Engineer: The binder covers a surface made mostly of loops, with short stretches of strand and helix, on a flavin reductase like domain-containing protein from Actinomycetes.

The target sequence is: MTGIQAAESAHADLKQHFQDAFGRVAATVGIIGVCDEHGDMHGMTATAISSLSNDPPSLIALLNHENQTFRTICERKRFSVNFLSAGSAGSEELAYQLSRPGQSKLIDTEHLDWPAGWPIPALRHATATLVCDLDDCIPQFTHRILVGRITHVRTSEGPANPLLYLQRRFQRLTA

The starting design, a 64-residue minibinder, is: MKKKTEEEVEKNVENLKDNPEGQKMWGRKLLRLFQSGKMSKEKVMELLERMNLDLAKEYEAMMQ

The predicted pose of the binder on its target:
């Protein structure tokens, strides 16, 4: 194998190893939502969401460029993070819809709940919804890094029952 | 089924009285429910009026 061929083969092996490794890391399933100027709710499924700081309350979300929802977020400067419940009918279906190329990224109002005084709605399926002002939107490789300052929070009553993603499948906690 | 849909929509109408963007979203939902036969004109007008009287007048013309 030549040096160029060896480097290309090592790079392909690394990408496969990367995918294998992250397939073993459980992730929470969230929906990033944004309300456009016409009153339509758009969303995308995301599994790379993390708290950032408590002072101020903030989070980070990583969004793939292929989904154009980030453009609306950058225009509107506000978005929601909705961590899905495994116990809510329709959670997996919505997460699947908003993750697939060629499917509508519009969120039907049947999935939405609008708390009093909130600037955008929450998902009914969420175990937690956080509304964020967009603080920064940083392009890196194939993704955008969104930094959100949290302005509104709603959590579900009772024990958390999060929708998870592991080994390329939706999963839930067993007990 | 129609009763559960109405209850869901009603919960949000009260919260949207001071929210023009939300009123646009919910107004279009109500119009679609009328057009698809899932909600009566009378119920749609009742909910629109609770939310925004001027919006209700605009939408009434579209339901003729």
């Amino acid at each position: 194998m030549t040096g160029i061929q060896a480097a290309e083969s090592a790079h392909a092996d690394l990408k496969q190893h990367f995918q294998d490794a992250f397939g073993r890391v459980a992730a929470t399933v969230g929906i990033i939502g944004v309300c456009d100027e016409h009153g339509d709710m758009h969303g995308m499924t995301a599994t790379a969401i993390s708290s950032l700081s408590n002072d101020p309350p903030s989070l980070i979300a990583l969004l793939n460029h292929e989904n154009q929802t980030f453009r609306t977020i950058c225009e509107r400067k506000r978005f929601s993070v909705n961590f899905l419940s495994a116990g809510s009918a329709g959670s997996e279906e919505l997460a699947y819809q908003l993750s697939r190329p060629g499917q509508s990224k519009l969120i039907d109002t049947e999935h939405l709940d609008w708390p009093a005084g909130w600037p955008i709605p929450a998902l009914r399926h969420a175990t937690a919804t956080l509304v964020c002002d967009l603080d920064d939107c940083i392009p890196q490789f194939t993704h955008r890094i969104l930094v959100g300052r949290i302005t509104h929070v709603r959590t579900s009553e009772g024990p958390a029952n999060p929708l998870l993603y592991l080994q390329r499948r939706f999963q839930r906690l067993t007990a | 089924m129609k009763k559960k849909t109405e209850e869901e929509v009603e919960k949000n109408v009260e919260n949207l009285k001071d929210n023009p963007e939300g009123q646009k979203m919910w107004g279009r939902k109500l119009l679609r429910l009328f057009q698809s036969g899932k909600m009566s004109k009378e119920k749609v007008m009742e909910l629109l009026e609770r939310m925004n009287l001027d919006l209700a007048k605009e939408y009434e013309a579209m339901m003729q």

How do the two meet?

Analyst: Binder helix 1 lies along the target loop around W114. Helix 2 reaches from W114 and T109 across to a second target segment, E37 to D40. Nothing here has been measured, so every structure and every effect on binding is a model's prediction. Each step compares one binder substitution with the current lead, the best design up to that point.

Engineer: What does N12Y do to the strength of the complex?

Analyst: It is predicted to weaken it. Binder N12, in helix 1, rests against target D113 and W114 and hydrogen bonds to the W114 backbone. The tyrosine variant has no reliable pose, but a bulky ring probably cannot reproduce the short amide's bond. The starting design remains the current lead.

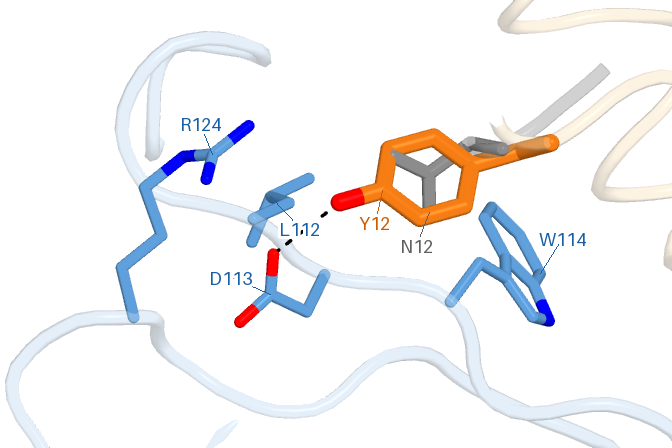
N12Y near target L112, D113, W114 and R124, with the old side chain gray, the new one orange and target residues blue. Dashes in these pictures mark polar contacts in a single prediction; the text goes by what most predictions agree on, which may be fewer bonds.

Engineer: True or false: the R28Y variant binds less tightly than the current lead does.

Analyst: True, it is predicted to bind far less tightly. Binder R28, in helix 2, forms a salt bridge with target D40 and a hydrogen bond to the H38 backbone. Where tyrosine would sit is uncertain, but it has no positive charge to pair with the aspartate, a likely reason for the loss.

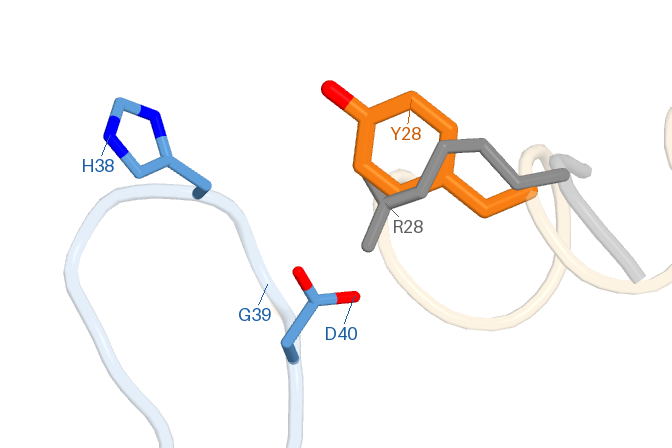
R28Y beside target H38, G39 and D40.

Engineer: Explain whether the N12L variant gains or loses affinity.

Analyst: It loses a great deal of predicted affinity. Leucine is close to asparagine in size, but its side chain cannot hydrogen bond to the target W114 backbone. Together with N12Y, this suggests the site prefers a small polar group. Neither variant is placed with confidence, so the contacts cannot say why leucine fares worse.

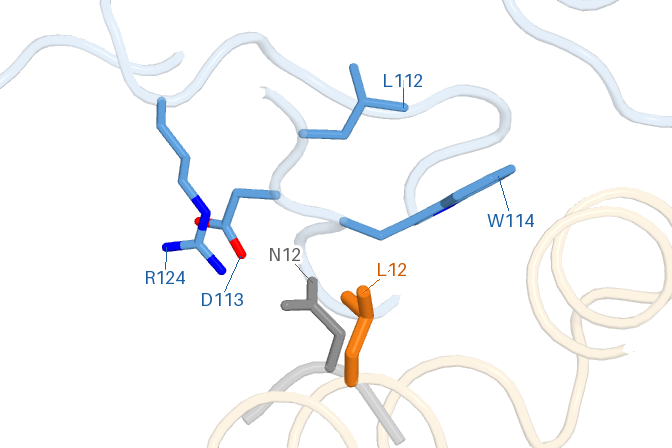
N12L near target L112, D113, W114 and R124.

Engineer: Any binding penalty from M25Q?

Analyst: Yes, a large predicted penalty. Binder M25, in helix 2, nestles among target G39, T109, L112, W114 and P121. The variant's pose is unreliable, but glutamine would presumably bring a polar amide into this largely nonpolar pocket, giving up its bonds to water for little in return.

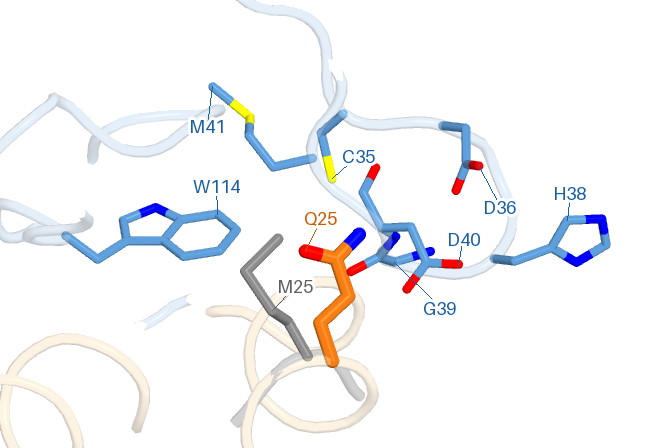
M25Q, with the variant laid onto the earlier design's pose, near target C35, G39, M41 and W114.

Engineer: Is E21L likely to be harmful to binding?

Analyst: No, it is predicted to be highly beneficial. Binder E21, in helix 2, forms a salt bridge with target R76, whereas leucine lies against target C35, E37 and G39. Binder K24 also gains contact with target H38, while binder N12 and W26 stop packing against target W114 and L112, respectively. Covering this patch seems to be worth more than the ion pair, whose charges must compete with water. The E21L variant becomes the current lead.

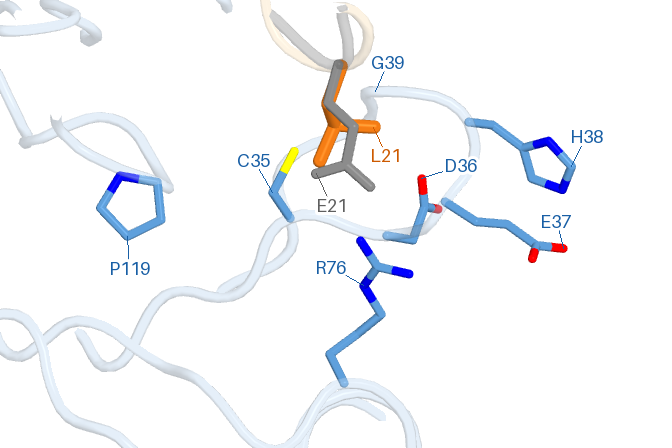
E21L among target C35, E37, G39 and R76.

Engineer: What does G22Y do to the strength of the complex?

Analyst: Nothing notable, by prediction. Binder G22, in helix 2, only grazes target W114. Tyrosine packs against target W114, P115 and P121 and bonds to the P115 backbone, and binder N12 and M25 gain some packing. However, N12 loses its hydrogen bonds to target D113 and W114, and binder N15 loses contact with target P115. The gains and losses may cancel, and glycine stays.

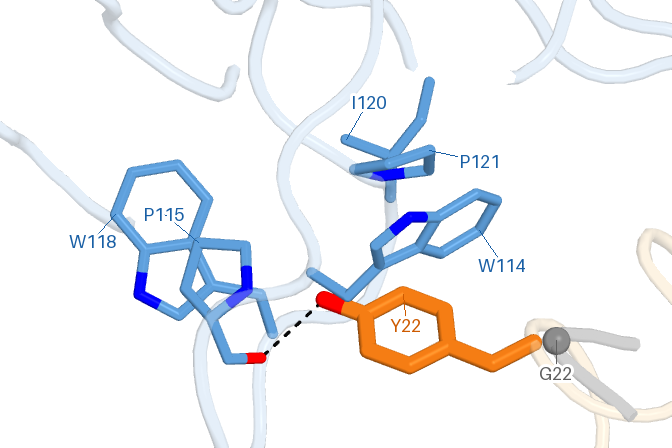
G22Y beside target W114, P115 and P121.

Engineer: True or false: the N15L variant binds less tightly than the current lead.

Analyst: True, its modelled binding is much weaker. Binder N15, in helix 1, hydrogen bonds to the target W114 backbone and leans on P115 and A116. No trustworthy pose emerges for leucine, but it could leave that backbone group without a polar partner.

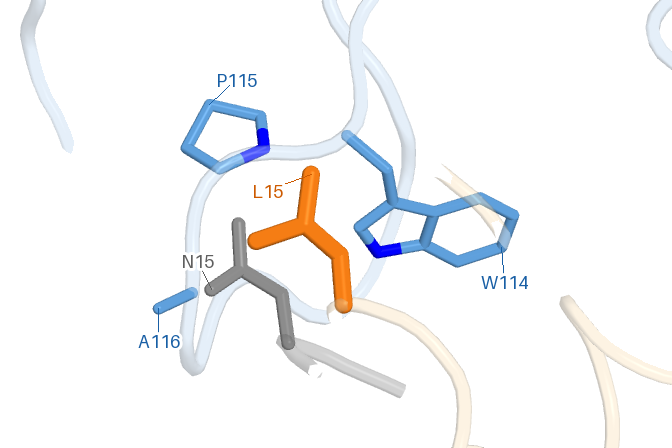
N15L beside target W114, P115 and A116.

Engineer: Explain whether L21R gains or loses affinity compared with the current lead.

Analyst: It loses heavily in the prediction. Arginine keeps leucine's contacts with target C35 and G39 and adds a bond to the C35 backbone, but it no longer packs against target E37 and brings a positive charge close to target R76. Binder K24 also loses its bond to the E37 backbone, and binder M25 its contact with G39. Repulsion and disturbed neighbours probably outweigh the new bond, and leucine is kept.

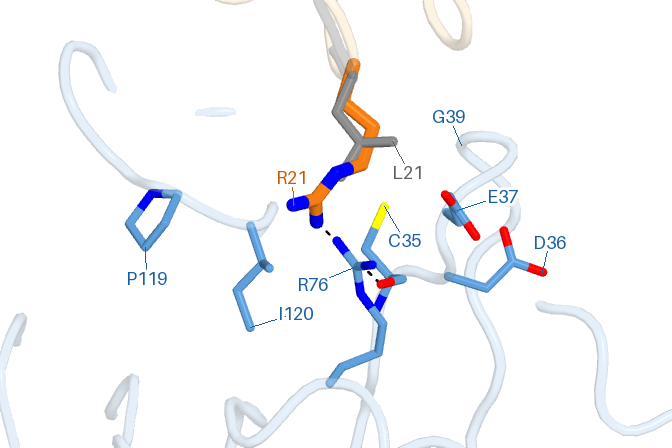
L21R among target C35, E37, G39 and R76.

Engineer: Any binding penalty from N15S?

Analyst: Yes, the computed penalty is large. Serine still touches target A116 but loses the bond to the W114 backbone and the packing against P115, and binder L21 slips off target G39. Polarity alone is apparently not enough, perhaps because serine is too short to reach where asparagine does.

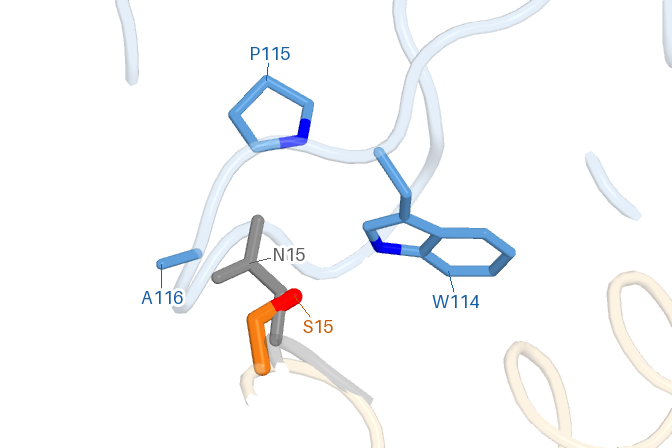
N15S beside target W114, P115 and A116.

Engineer: Is G22I likely to be harmful to binding?

Analyst: Yes, it is expected to be very harmful. Glycine just brushes target W114, and the isoleucine variant cannot be placed reliably. Size alone is a poor explanation, since tyrosine is tolerated here. Isoleucine branches right beside the backbone, so it may crowd a tight spot from which tyrosine can swing its ring away.

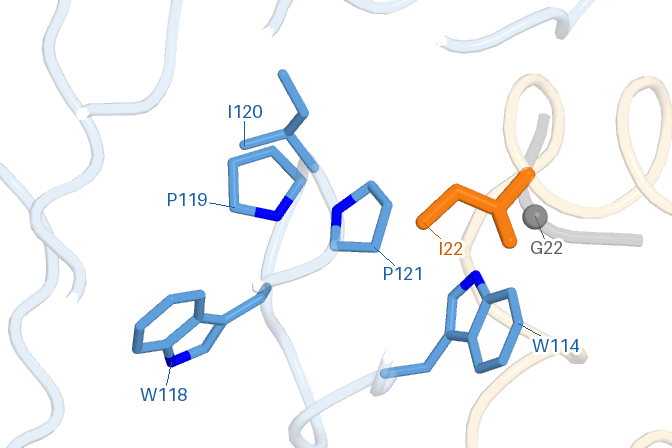
G22I near target W114, W118, P119, I120 and P121.

Engineer: What does N15I do to the strength of the complex?

Analyst: It greatly weakens the modelled complex. Of asparagine's contacts, isoleucine retains only target A116, and binder N12 loses its hydrogen bond to target D113. With leucine, serine and isoleucine all faring badly, position 15 seems to need both the reach and the hydrogen bonding of asparagine.

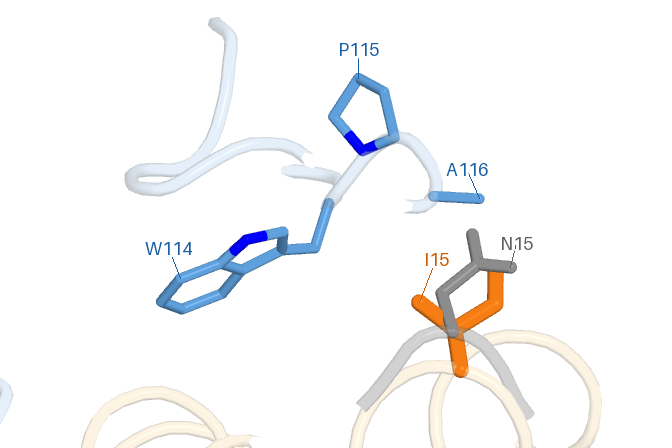
N15I beside target W114, P115 and A116.

Engineer: True or false: the K29Y variant binds less tightly than the current lead.

Analyst: False; it is predicted to bind more tightly. Binder K29, in helix 2, rests on target T109, while tyrosine spans both T109 and E110. Binder W26 also gains contact with T109, though binder K24 loses its contact with target H38. The broad ring probably covers this helical patch better than a flexible lysine. K29Y joins E21L in the current lead.

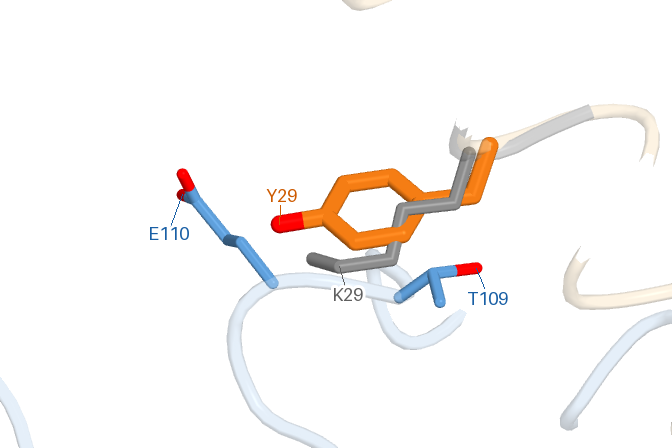
K29Y beside target T109 and E110.

Engineer: Explain whether the K3P variant gains or loses affinity.

Analyst: It gains predicted affinity. Binder K3, in the N-terminal loop, has no lasting contact with the target, and proline only skims target E110 and R124. The new contacts come from its neighbours: binder M1 settles against target E110 and H111, and the binder K2 backbone bonds to R124, although binder N12 loses a bond to target D113. Proline restricts the backbone, so it may hold the tail in a shape that suits this surface. K3P is carried forward.

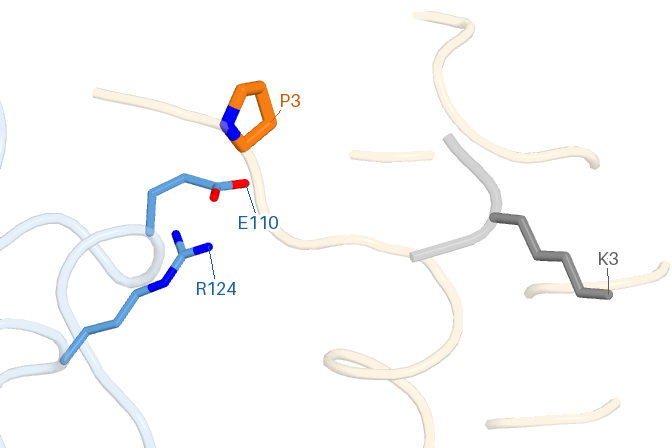
K3P, with the old binder laid onto the new pose, near target E110 and R124.

Engineer: Any binding penalty from K2Q?

Analyst: None is predicted, and no bonus either. At this loop position, lysine and glutamine both bond to target R124 through the binder's backbone, which probably explains why the swap matters little. The current lead keeps K2.

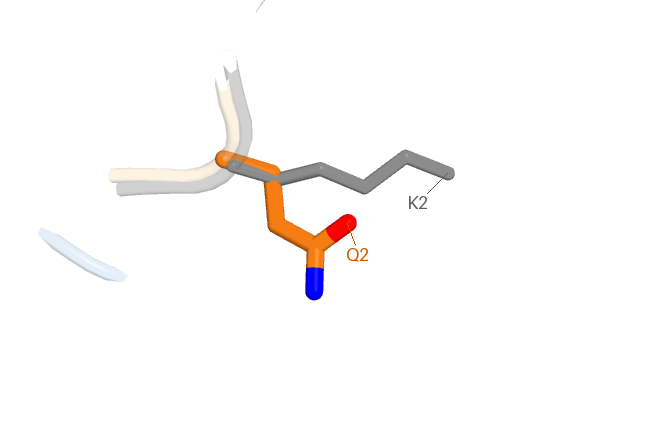
K2Q, with no target residue close enough to be drawn.

Engineer: Is M25F likely to be harmful to binding?

Analyst: Yes, it is predicted to be harmful. Phenylalanine touches the same target residues as methionine, G39, T109, L112, W114 and P121, and binder N12 even gains packing against target D113, so the contacts do not explain the loss. A rigid ring may fit less comfortably than a flexible chain. Taken with M25Q, the pocket seems to favor a side chain that is both nonpolar and pliable.

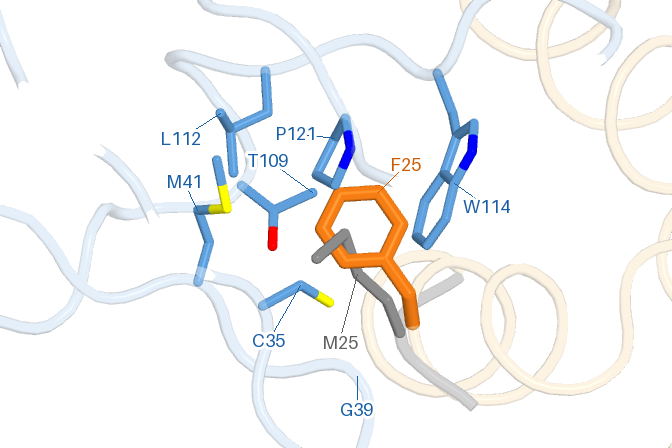
M25F among target G39, T109, L112, W114 and P121.

Engineer: What does R32Y do to the strength of the complex?

Analyst: Nothing notable in the prediction. Binder R32, in helix 2, forms a salt bridge with target D108, whereas tyrosine finds no stable partner. That bridge appears to contribute little, in contrast to the contacts of binder R28, where the same substitution is costly.

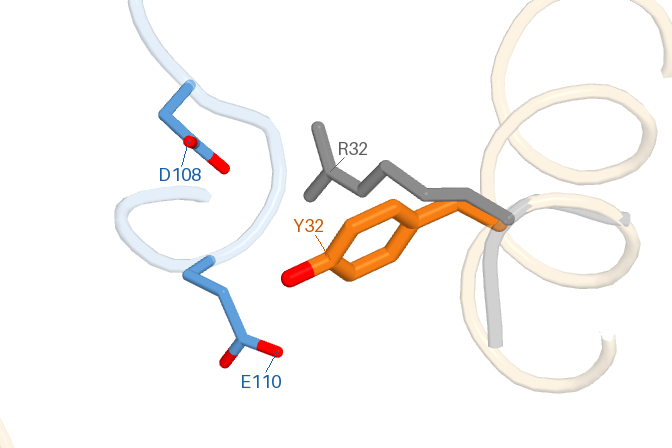
R32Y near target D108 and E110.

Engineer: True or false: the R32E variant binds less tightly than the current lead.

Analyst: False; computed binding is roughly equal. Glutamate gives up the bridge to target D108 and makes no persistent contact. Since even a charge reversal is tolerated, this side chain can probably turn toward solvent. R32 stays.

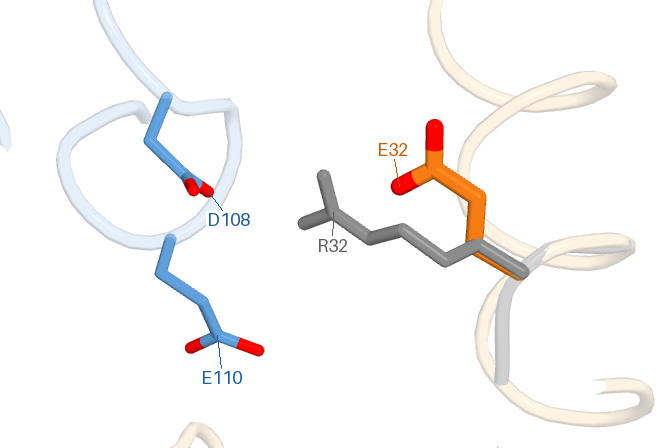
R32E near target D108 and E110.

Engineer: Explain whether the M1N variant gains or loses affinity.

Analyst: Neither; predicted affinity is conserved. Binder M1, at the tip of the tail, lies against target E110, H111 and H125, while asparagine makes only glancing contact with target A89, G90, H111 and H125. Methionine's packing thus seems dispensable, and the current lead is unchanged.

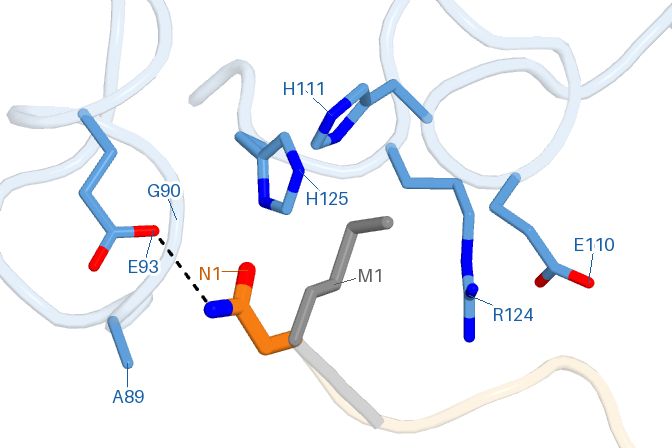
M1N near target A89, G90, E110, H111 and H125.

Engineer: Which design ranks highest overall?

Analyst: The one carrying E21L, K29Y and K3P. It is predicted to bind far better than the starting design, and its interface is modelled with confidence.

Its sequence is: MKPKTEEEVEKNVENLKDNPLGQKMWGRYLLRLFQSGKMSKEKVMELLERMNLDLAKEYEAMMQ

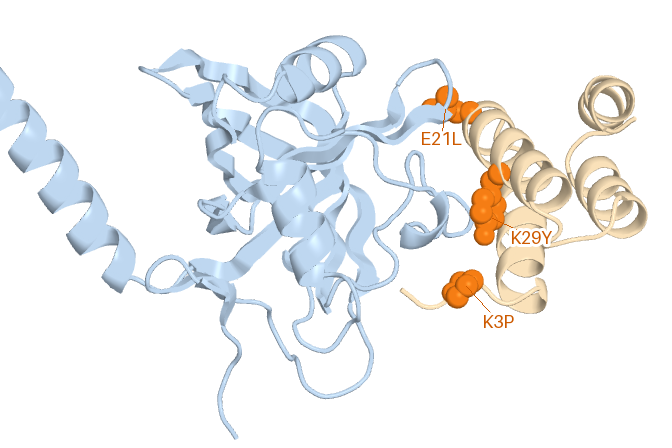
The whole final complex, with the target pale blue, the binder pale orange and the side chains that differ from the start as orange spheres.

Engineer: So what does this target want from a binder?

Analyst: The predictions favor a nonpolar centre flanked by well-matched polar groups. In the centre, binder M25 supplies a flexible chain for the pocket by target L112, W114 and P121, and binder L21 covers target C35, E37 and G39. On the flanks, asparagines at binder positions 12 and 15 bond to the target W114 backbone, and binder R28 pairs with target D40. They also favor a tyrosine at 29, over target T109 and E110, and a proline at 3 in the binder's tail. Binder positions 1, 2 and 32 tolerate the substitutions tried.

The changes to avoid in the binder, according to the predictions, are replacing N12, N15 or R28, putting a polar amide or a rigid ring at 25, placing isoleucine at 22, and bringing a positive charge to 21, next to target R76.